# Side-chain swaps in a minibinder against CspD

The target is cold shock-like protein CspD.

Target sequence: MQIGTVKWFNNAKGYGFILSDECDEELFAHFSAIVMEGYKSLKAGQAVKFEIQQGPKGLHAINIQPTET

Starting binder sequence: NNEEVVEGESLAERIMRLQRAAADEAMDKLMELAKEYPGYVSEKMLFEYMTELQRKFRRLEKADPEAVTSESLRRIVEEVIEEARREVEEMAQ

Predicted complex (target, then binder):
């Protein structure tokens, strides 16, 4: 589980990018990978925790959720 | 054809605005490609090309933040879309 911040997220189209605190990478984030109750949305600057999945063209974020309870 | 500077906008804010706009264009074009070749463009494939796109955007930004313009980002989008189209067309043959 890694910690990072949302660089930006397009809630209308359901995608964006996350900056990892633990590595110098920007990770693609899709709303289908967000774990939260109700409407799934993220905002720029929001603190999140997530897991990294290696893809052929780069890293993805999965199991994305707001930090803290 | 460079985008106009928005009043009060920092260079970083301008870059993010331009990158978001270009990324939205790329996503739209990938979705169009998926409609042209039903069954050949998976959700995972879309994610991979968007990941590549952002890495190319970041490479440009790191090399020269002032070189990030609507035109330079659109050229990157066209490159990624052409790559995706070529791969999909190969799969469909």
């Amino acid at each position: 589980m890694q910690i990072g911040t949302v660089k930006w997220f397009n809630n209308a189209k359901g995608y964006g990018f996350i900056l990892s605190d633990e590595c110098d990478e920007e990770l693609f984030a899709h709303f289908s990978a967000i774990v939260m109750e109700g409407y799934k949305s993220l905002k720029a600057g929001q603190a999140v925790k997530f897991e990294i999945q290696q893809g052929p063209k780069g890293l993805h974020a999965i199991n994305i959720q707001p930090t803290e309870t | 054809n460079n985008e106009e500077v928005v009043e009060g906008e920092s260079l970083a804010e301008r870059i993010m605005r331009l990158q978001r706009a270009a990324a939205d264009e790329a996503m739209d074009k990938l979705m169009e490609l998926a409609k042209e070749y039903p069954g050949y463009v998976s959700e995972k494939m879309l994610f991979e090309y968007m990941t590549e796109l952002q890495r190319k955007f970041r490479r440009l930004e790191k090399a020269d933040p002032e070189a990030v313009t609507s035109e330079s980002l659109r050229r990157i989008v066209e490159e990624v879309i052409e790559e995706a189209r070529r791969e999909v067309e190969e799969m469909a043959q």

All structures and outcomes here are computed predictions, and none has been checked by experiment.

1. What does R20N, in the binder's first helix, do to the starting design? Prediction: Predicted affinity decreases sharply. Binder Arg20 rests against target Trp8, whereas the asparagine variant cannot be placed reliably on the target. Arginine's long side chain may cover the indole ring in a way that short, polar asparagine cannot. The starting design remains the incumbent, the best design so far.

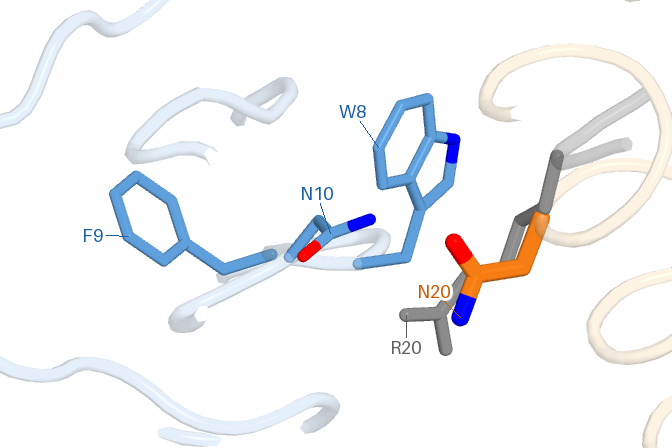
R20N beside target Trp8, Phe9 and Asn10, with the old side chain gray, the new one orange and target residues blue. Only one of the repeated predictions is pictured each time, with dashes for its possible hydrogen bonds; some don't hold up in repeat predictions, and the text doesn't count them.

2. How does M50T/Q54L, in the second helix, fare? Prediction: The pair is computed to be strongly unfavorable and is dropped. Binder Met50 lies against target Tyr15 and Phe28, while binder Gln54 touches target Phe17 and hydrogen-bonds to Glu26. The variant yields no dependable complex. Short, branched threonine may fit the aromatic patch poorly, but either swap could be responsible.

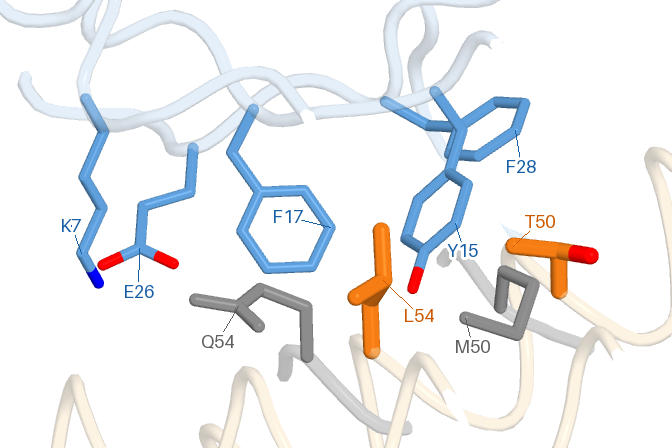
M50T/Q54L near target Tyr15, Phe17, Glu26 and Phe28.

3. What follows from R20T/A23G in the first helix? Prediction: Predicted binding is reduced, so the incumbent stays. Binder Arg20 and Ala23 both touch target Trp8, and Ala23 also meets target Tyr15 through packing and a backbone hydrogen bond. The variant's placement is uncertain. Both swaps remove packing surface and introduce residues less suited to a helix, which may explain the loss.

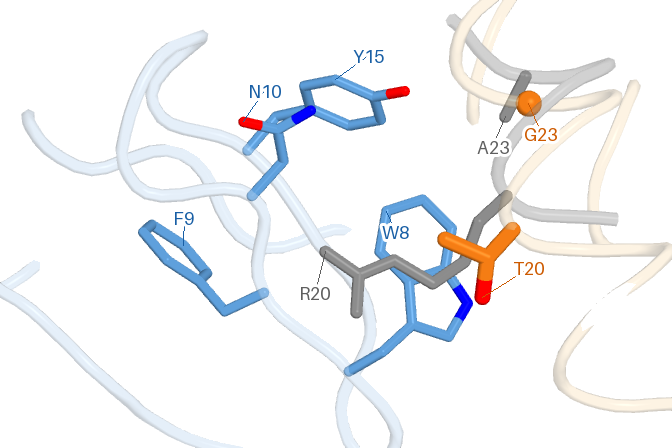
R20T/A23G with target Trp8, Phe9, Asn10 and Tyr15.

4. What happens when E48D shortens an acidic side chain in the second helix? Prediction: Predicted binding is essentially unchanged, and the swap is not adopted. Binder Glu48 contacts target Gly55, Pro56, Lys57 and His60, hydrogen-bonding to His60 and the Lys57 backbone. Aspartate retains the His60 bond and the packing against Pro56 and Lys57, suggesting that glutamate's extra reach brings little net benefit.

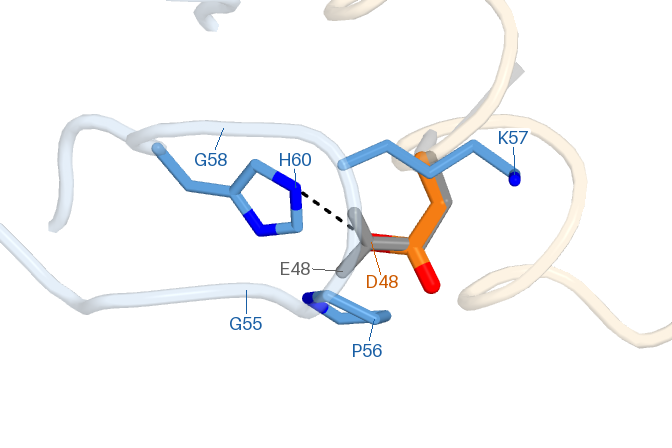
E48D beside target Gly55, Pro56, Lys57 and His60.

5. How does E48L/R58Y, which removes two charges from the second helix, compare with the incumbent? Prediction: This variant is predicted to bind more weakly and is set aside. In the incumbent, Glu48 sits by target Pro56 and Lys57, and binder Arg58 forms salt bridges with target Asp24 and Glu26. No trustworthy arrangement emerges after the swaps. Losing the positive charge opposite those acids is a plausible cause, though leucine may contribute.

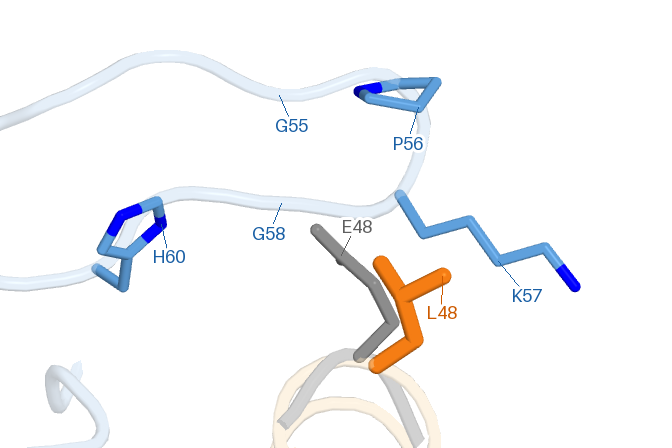
The E48L swap near target Gly55, Pro56, Lys57 and His60.

6. What is the effect of M16L in the first helix? Prediction: Predicted affinity stays about level, and the incumbent keeps Met16. Leucine lies against target Lys7 and Trp8 just as methionine does. The two side chains are similar in size and hydrophobicity, and this site appears to accept either.

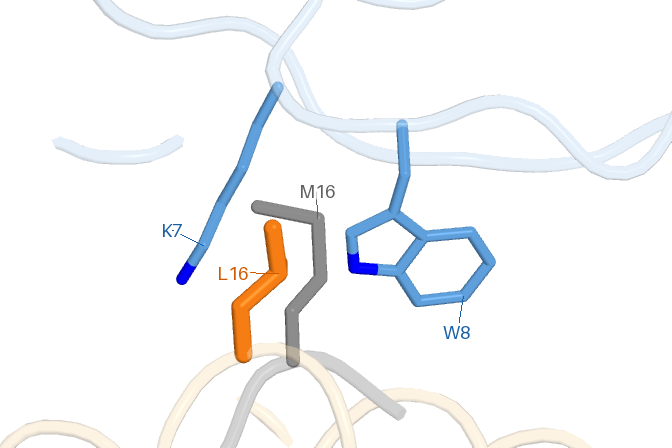
M16L against target Lys7 and Trp8.

7. What comes of T51S/E52L, at neighboring positions in the second helix? Prediction: The pair is predicted to boost binding, giving a new incumbent. Binder Ser51 keeps threonine's contact with target Gly58 and adds a hydrogen bond to the Leu59 backbone. Binder Leu52 still touches target Lys57 but gives up glutamate's salt bridge, and binder Glu48 loses its bond to target His60. The new hydrogen bond, or nonpolar packing along the lysine, may outweigh these losses; the trial does not separate them.

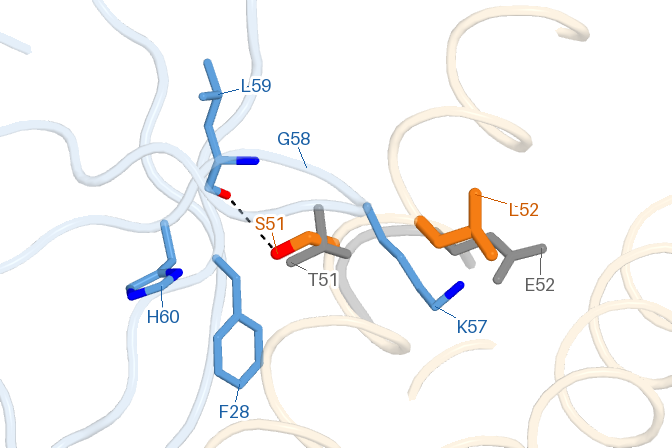
T51S/E52L with target Lys57, Gly58, Leu59 and His60.

8. How does the design respond when E48A trims that side chain to a methyl group? Prediction: Predicted affinity increases, and Ala48 is carried forward. Alanine still touches target Pro56 and Lys57, although the Gly55 contact and the hydrogen bond to the Lys57 backbone disappear. Binder Phe47 now reaches target His60. Alanine may help by favoring the helix and sparing the cost of partly burying a charge.

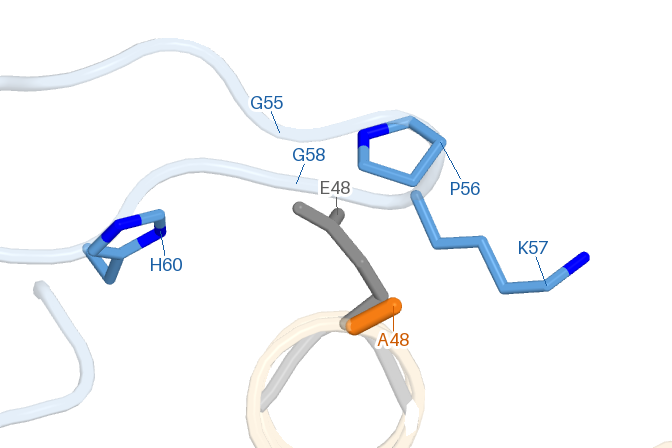
E48A beside target Gly55, Pro56, Lys57 and His60.

9. What does A48P do at the same position? Prediction: The swap is computed to be roughly neutral, so Ala48 stays. Proline keeps the contacts with target Pro56 and Lys57. Elsewhere, binder Asp24 gains packing with target Lys13, and binder Met50 with target Phe17, while binder Phe47 and Leu52 lose touch with target His60 and Lys57, respectively. These shifts may cancel out.

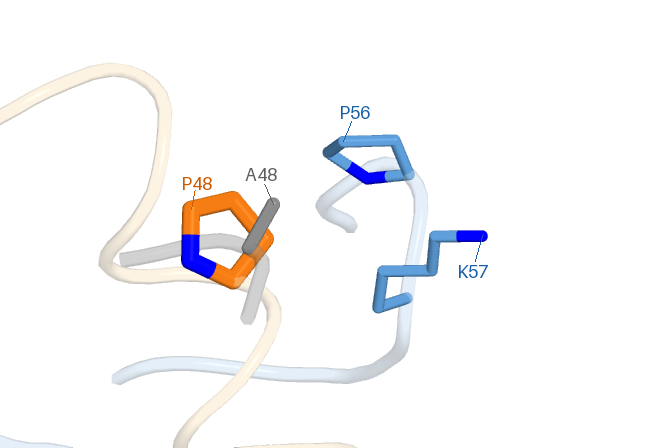
A48P next to target Pro56 and Lys57.

10. How does M27Y, which puts an aromatic ring on the first helix, fare? Prediction: Predicted binding is improved, and Tyr27 joins the incumbent. Binder Met27 touches target Tyr15 and Phe28, whereas tyrosine lies against Tyr15 and Lys13 and hydrogen-bonds to the Lys13 backbone. Binder Asp24 also gains packing and a salt bridge with that lysine, though binder Ala23 no longer packs against target Tyr15. A ring with a polar tip seems to suit this border between an aromatic strand and a loop.

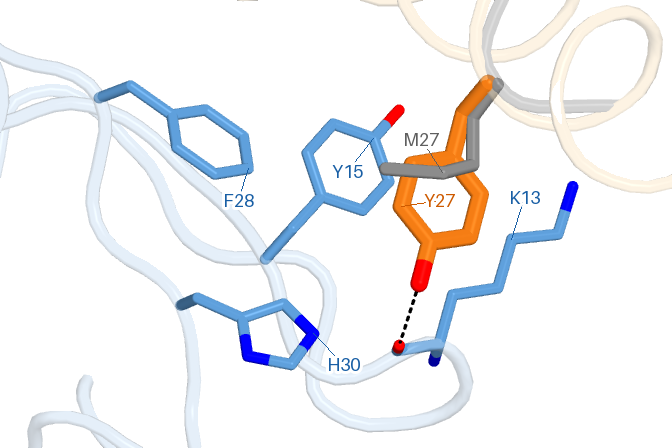
M27Y with target Lys13, Tyr15, Phe28 and His30.

11. What is the result of R20K/D24R in the first helix? Prediction: The swaps are predicted to diminish binding greatly and are discarded. Binder Lys20 still covers target Trp8 but lacks the hydrogen bond that the incumbent's Arg20 makes to the target Phe9 backbone. Binder Arg24 loses aspartate's side-chain bonds to target Asn10 and Tyr15 and puts a positive charge beside Lys13, its former salt-bridge partner. Binder Tyr27 also loses its bond to that lysine. Charge repulsion is a likely contributor, though neither swap is tested alone.

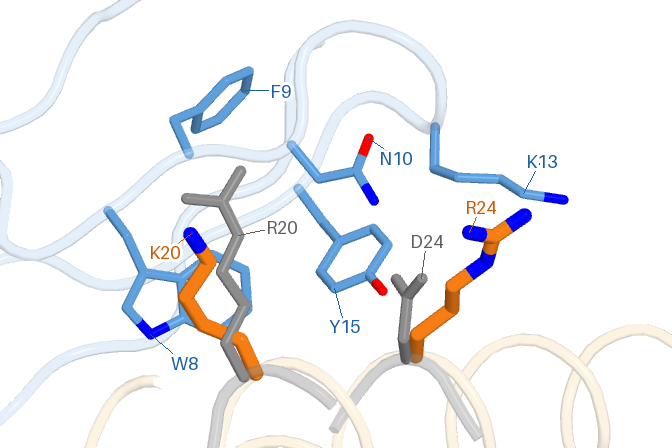
R20K/D24R among target Trp8, Phe9, Asn10, Lys13 and Tyr15.

12. What happens when R58K exchanges one basic residue for another in the second helix? Prediction: There is little change in predicted affinity, and Arg58 is retained. Arginine pairs with both Asp24 and Glu26 of the target, while lysine keeps the packing and salt bridge with Glu26 only. A positive charge near this acidic loop may matter more than its exact pairing.

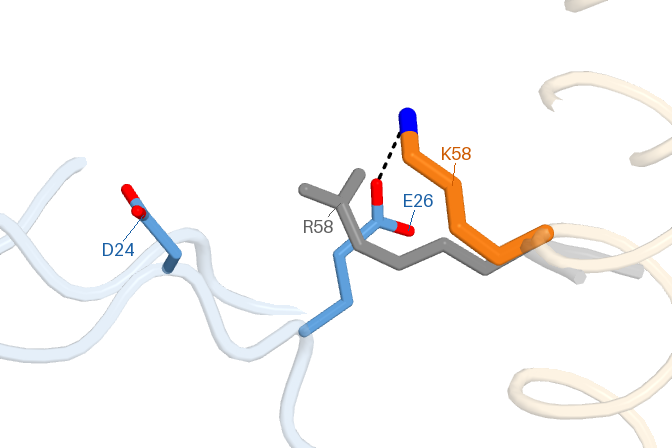
R58K facing target Asp24 and Glu26.

13. How does E43Q/F47L, early in the second helix, compare? Prediction: Predicted binding is greatly reduced, and the incumbent stands. Binder Gln43 keeps glutamate's hydrogen bond to target Ser32 and adds one to His30. Binder Leu47 touches target Phe28, His30 and His60, as phenylalanine does. Binder Glu61 comes close to the like-charged target Glu26, but the contacts do not readily explain so large a drop.

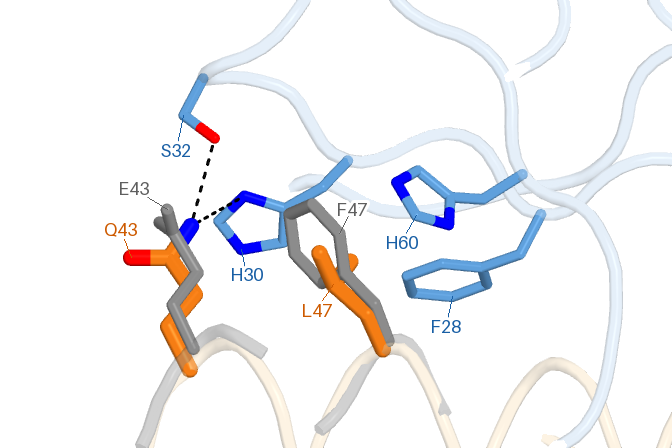
E43Q/F47L with target Phe28, His30, Ser32 and His60.

14. What does F47I do on its own? Prediction: The variant is predicted to bind about as tightly as the incumbent, which keeps Phe47. Isoleucine meets the same target residues, Phe28, His30 and His60, and binder Glu43 gains packing against His30. An aromatic ring therefore seems dispensable here. Because isoleucine and leucine differ in shape, this does not settle which swap mattered in trial 13.

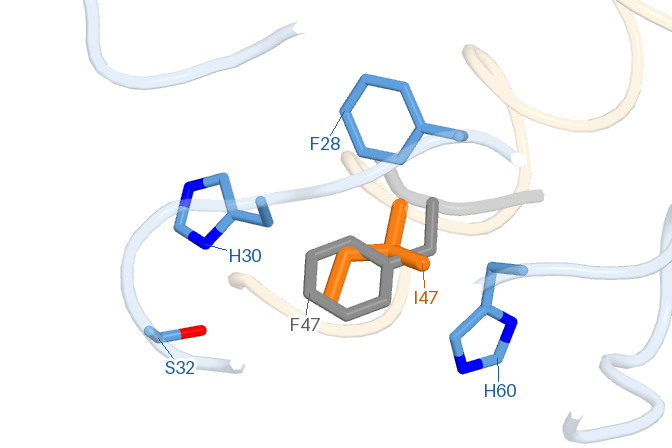
F47I near target Phe28, His30, Ser32 and His60.

15. What follows from L46M/S51Q in the second helix? Prediction: The combination is computed to be unfavorable and is not kept. Binder Leu46 only grazes target His30, and methionine finds no consistent partner. Binder Gln51 spreads over target Gly58, Leu59 and His60, trading serine's bond to the Leu59 backbone for one to His60. Binder Arg55 and Arg58 gain links to the target's acidic loop, but binder Tyr27 and Glu43 lose their hydrogen bonds, and Phe47 parts from target His60. The larger glutamine may shift the binder, although Met46 could share the blame.

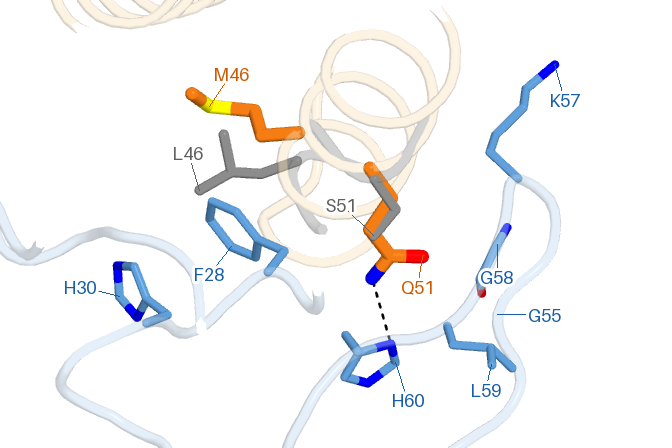
L46M/S51Q with target His30, Gly58, Leu59 and His60.

16. What is the effect of M16L/Q54A, which alters the first and second helices together? Prediction: The design is predicted to bind more tightly, and both swaps are kept. Binder Leu16 touches target Lys7 but loses methionine's contact with Trp8. Binder Ala54 stays against target Phe17 while giving up glutamine's contacts with Glu26. Binder Met50 now reaches target Phe17, binder Arg55 exchanges its bond to the target Lys57 backbone for a salt bridge with Glu25, and binder Arg58 bonds to the target Asp24 backbone. Alanine may let its neighbors settle closer. M16L alone was about neutral, but in an earlier incumbent, so the credit remains uncertain.

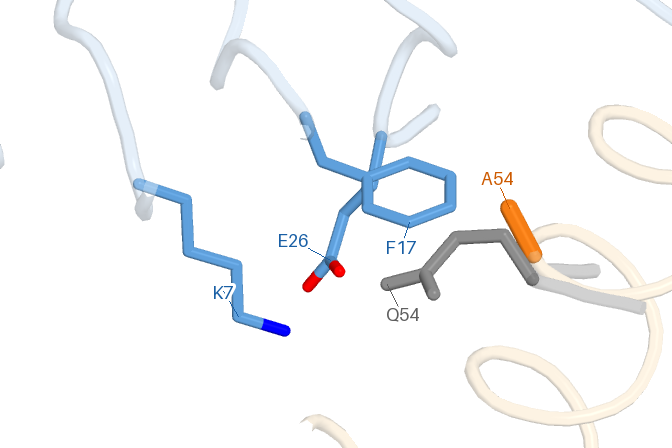
The Q54A swap near target Lys7, Phe17 and Glu26.

The best design overall carries M16L/M27Y/E48A/T51S/E52L/Q54A. Its predicted binding is greatly improved over the start, and its interface is modelled with confidence.

Final binder sequence: NNEEVVEGESLAERILRLQRAAADEAYDKLMELAKEYPGYVSEKMLFAYMSLLARKFRRLEKADPEAVTSESLRRIVEEVIEEARREVEEMAQ

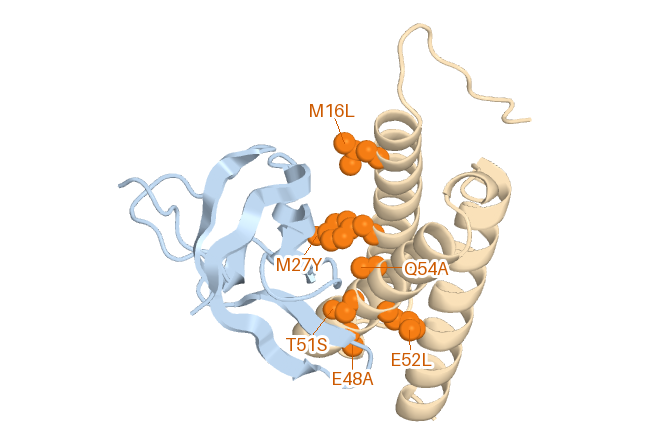
The whole final complex, with the target pale blue, the binder pale orange and side chains that differ from the start as orange spheres.

What does CspD want from a binder? The predictions favor two helices covering the target's aromatic residues Trp8, Tyr15, Phe17 and Phe28. Binder Arg20 and Ala23 lie over Trp8, and binder Met50 spans the other three. Binder position 47 accepts phenylalanine or isoleucine, and position 16 methionine or leucine. Tyrosine is favored at position 27, where it both packs and bonds to the target backbone.

Along the second helix, the predictions favor compact side chains: alanine at 48 and, as members of paired swaps, serine at 51 alongside Leu52, and alanine at 54. They also favor complementary charges at the edges, with binder Asp24 facing target Lys13 and a basic residue at binder position 58 facing the target's acidic loop.

The changes to avoid, by these predictions, are asparagine at binder position 20 and, on the weaker evidence of paired swaps, glycine at 23, a positive charge at 24, threonine at 50, glutamine at 51, loss of the charge at 58, and E43Q/F47L. An added hydrogen bond does not guarantee higher predicted affinity, and giving one up can be favorable when a smaller side chain suits the site.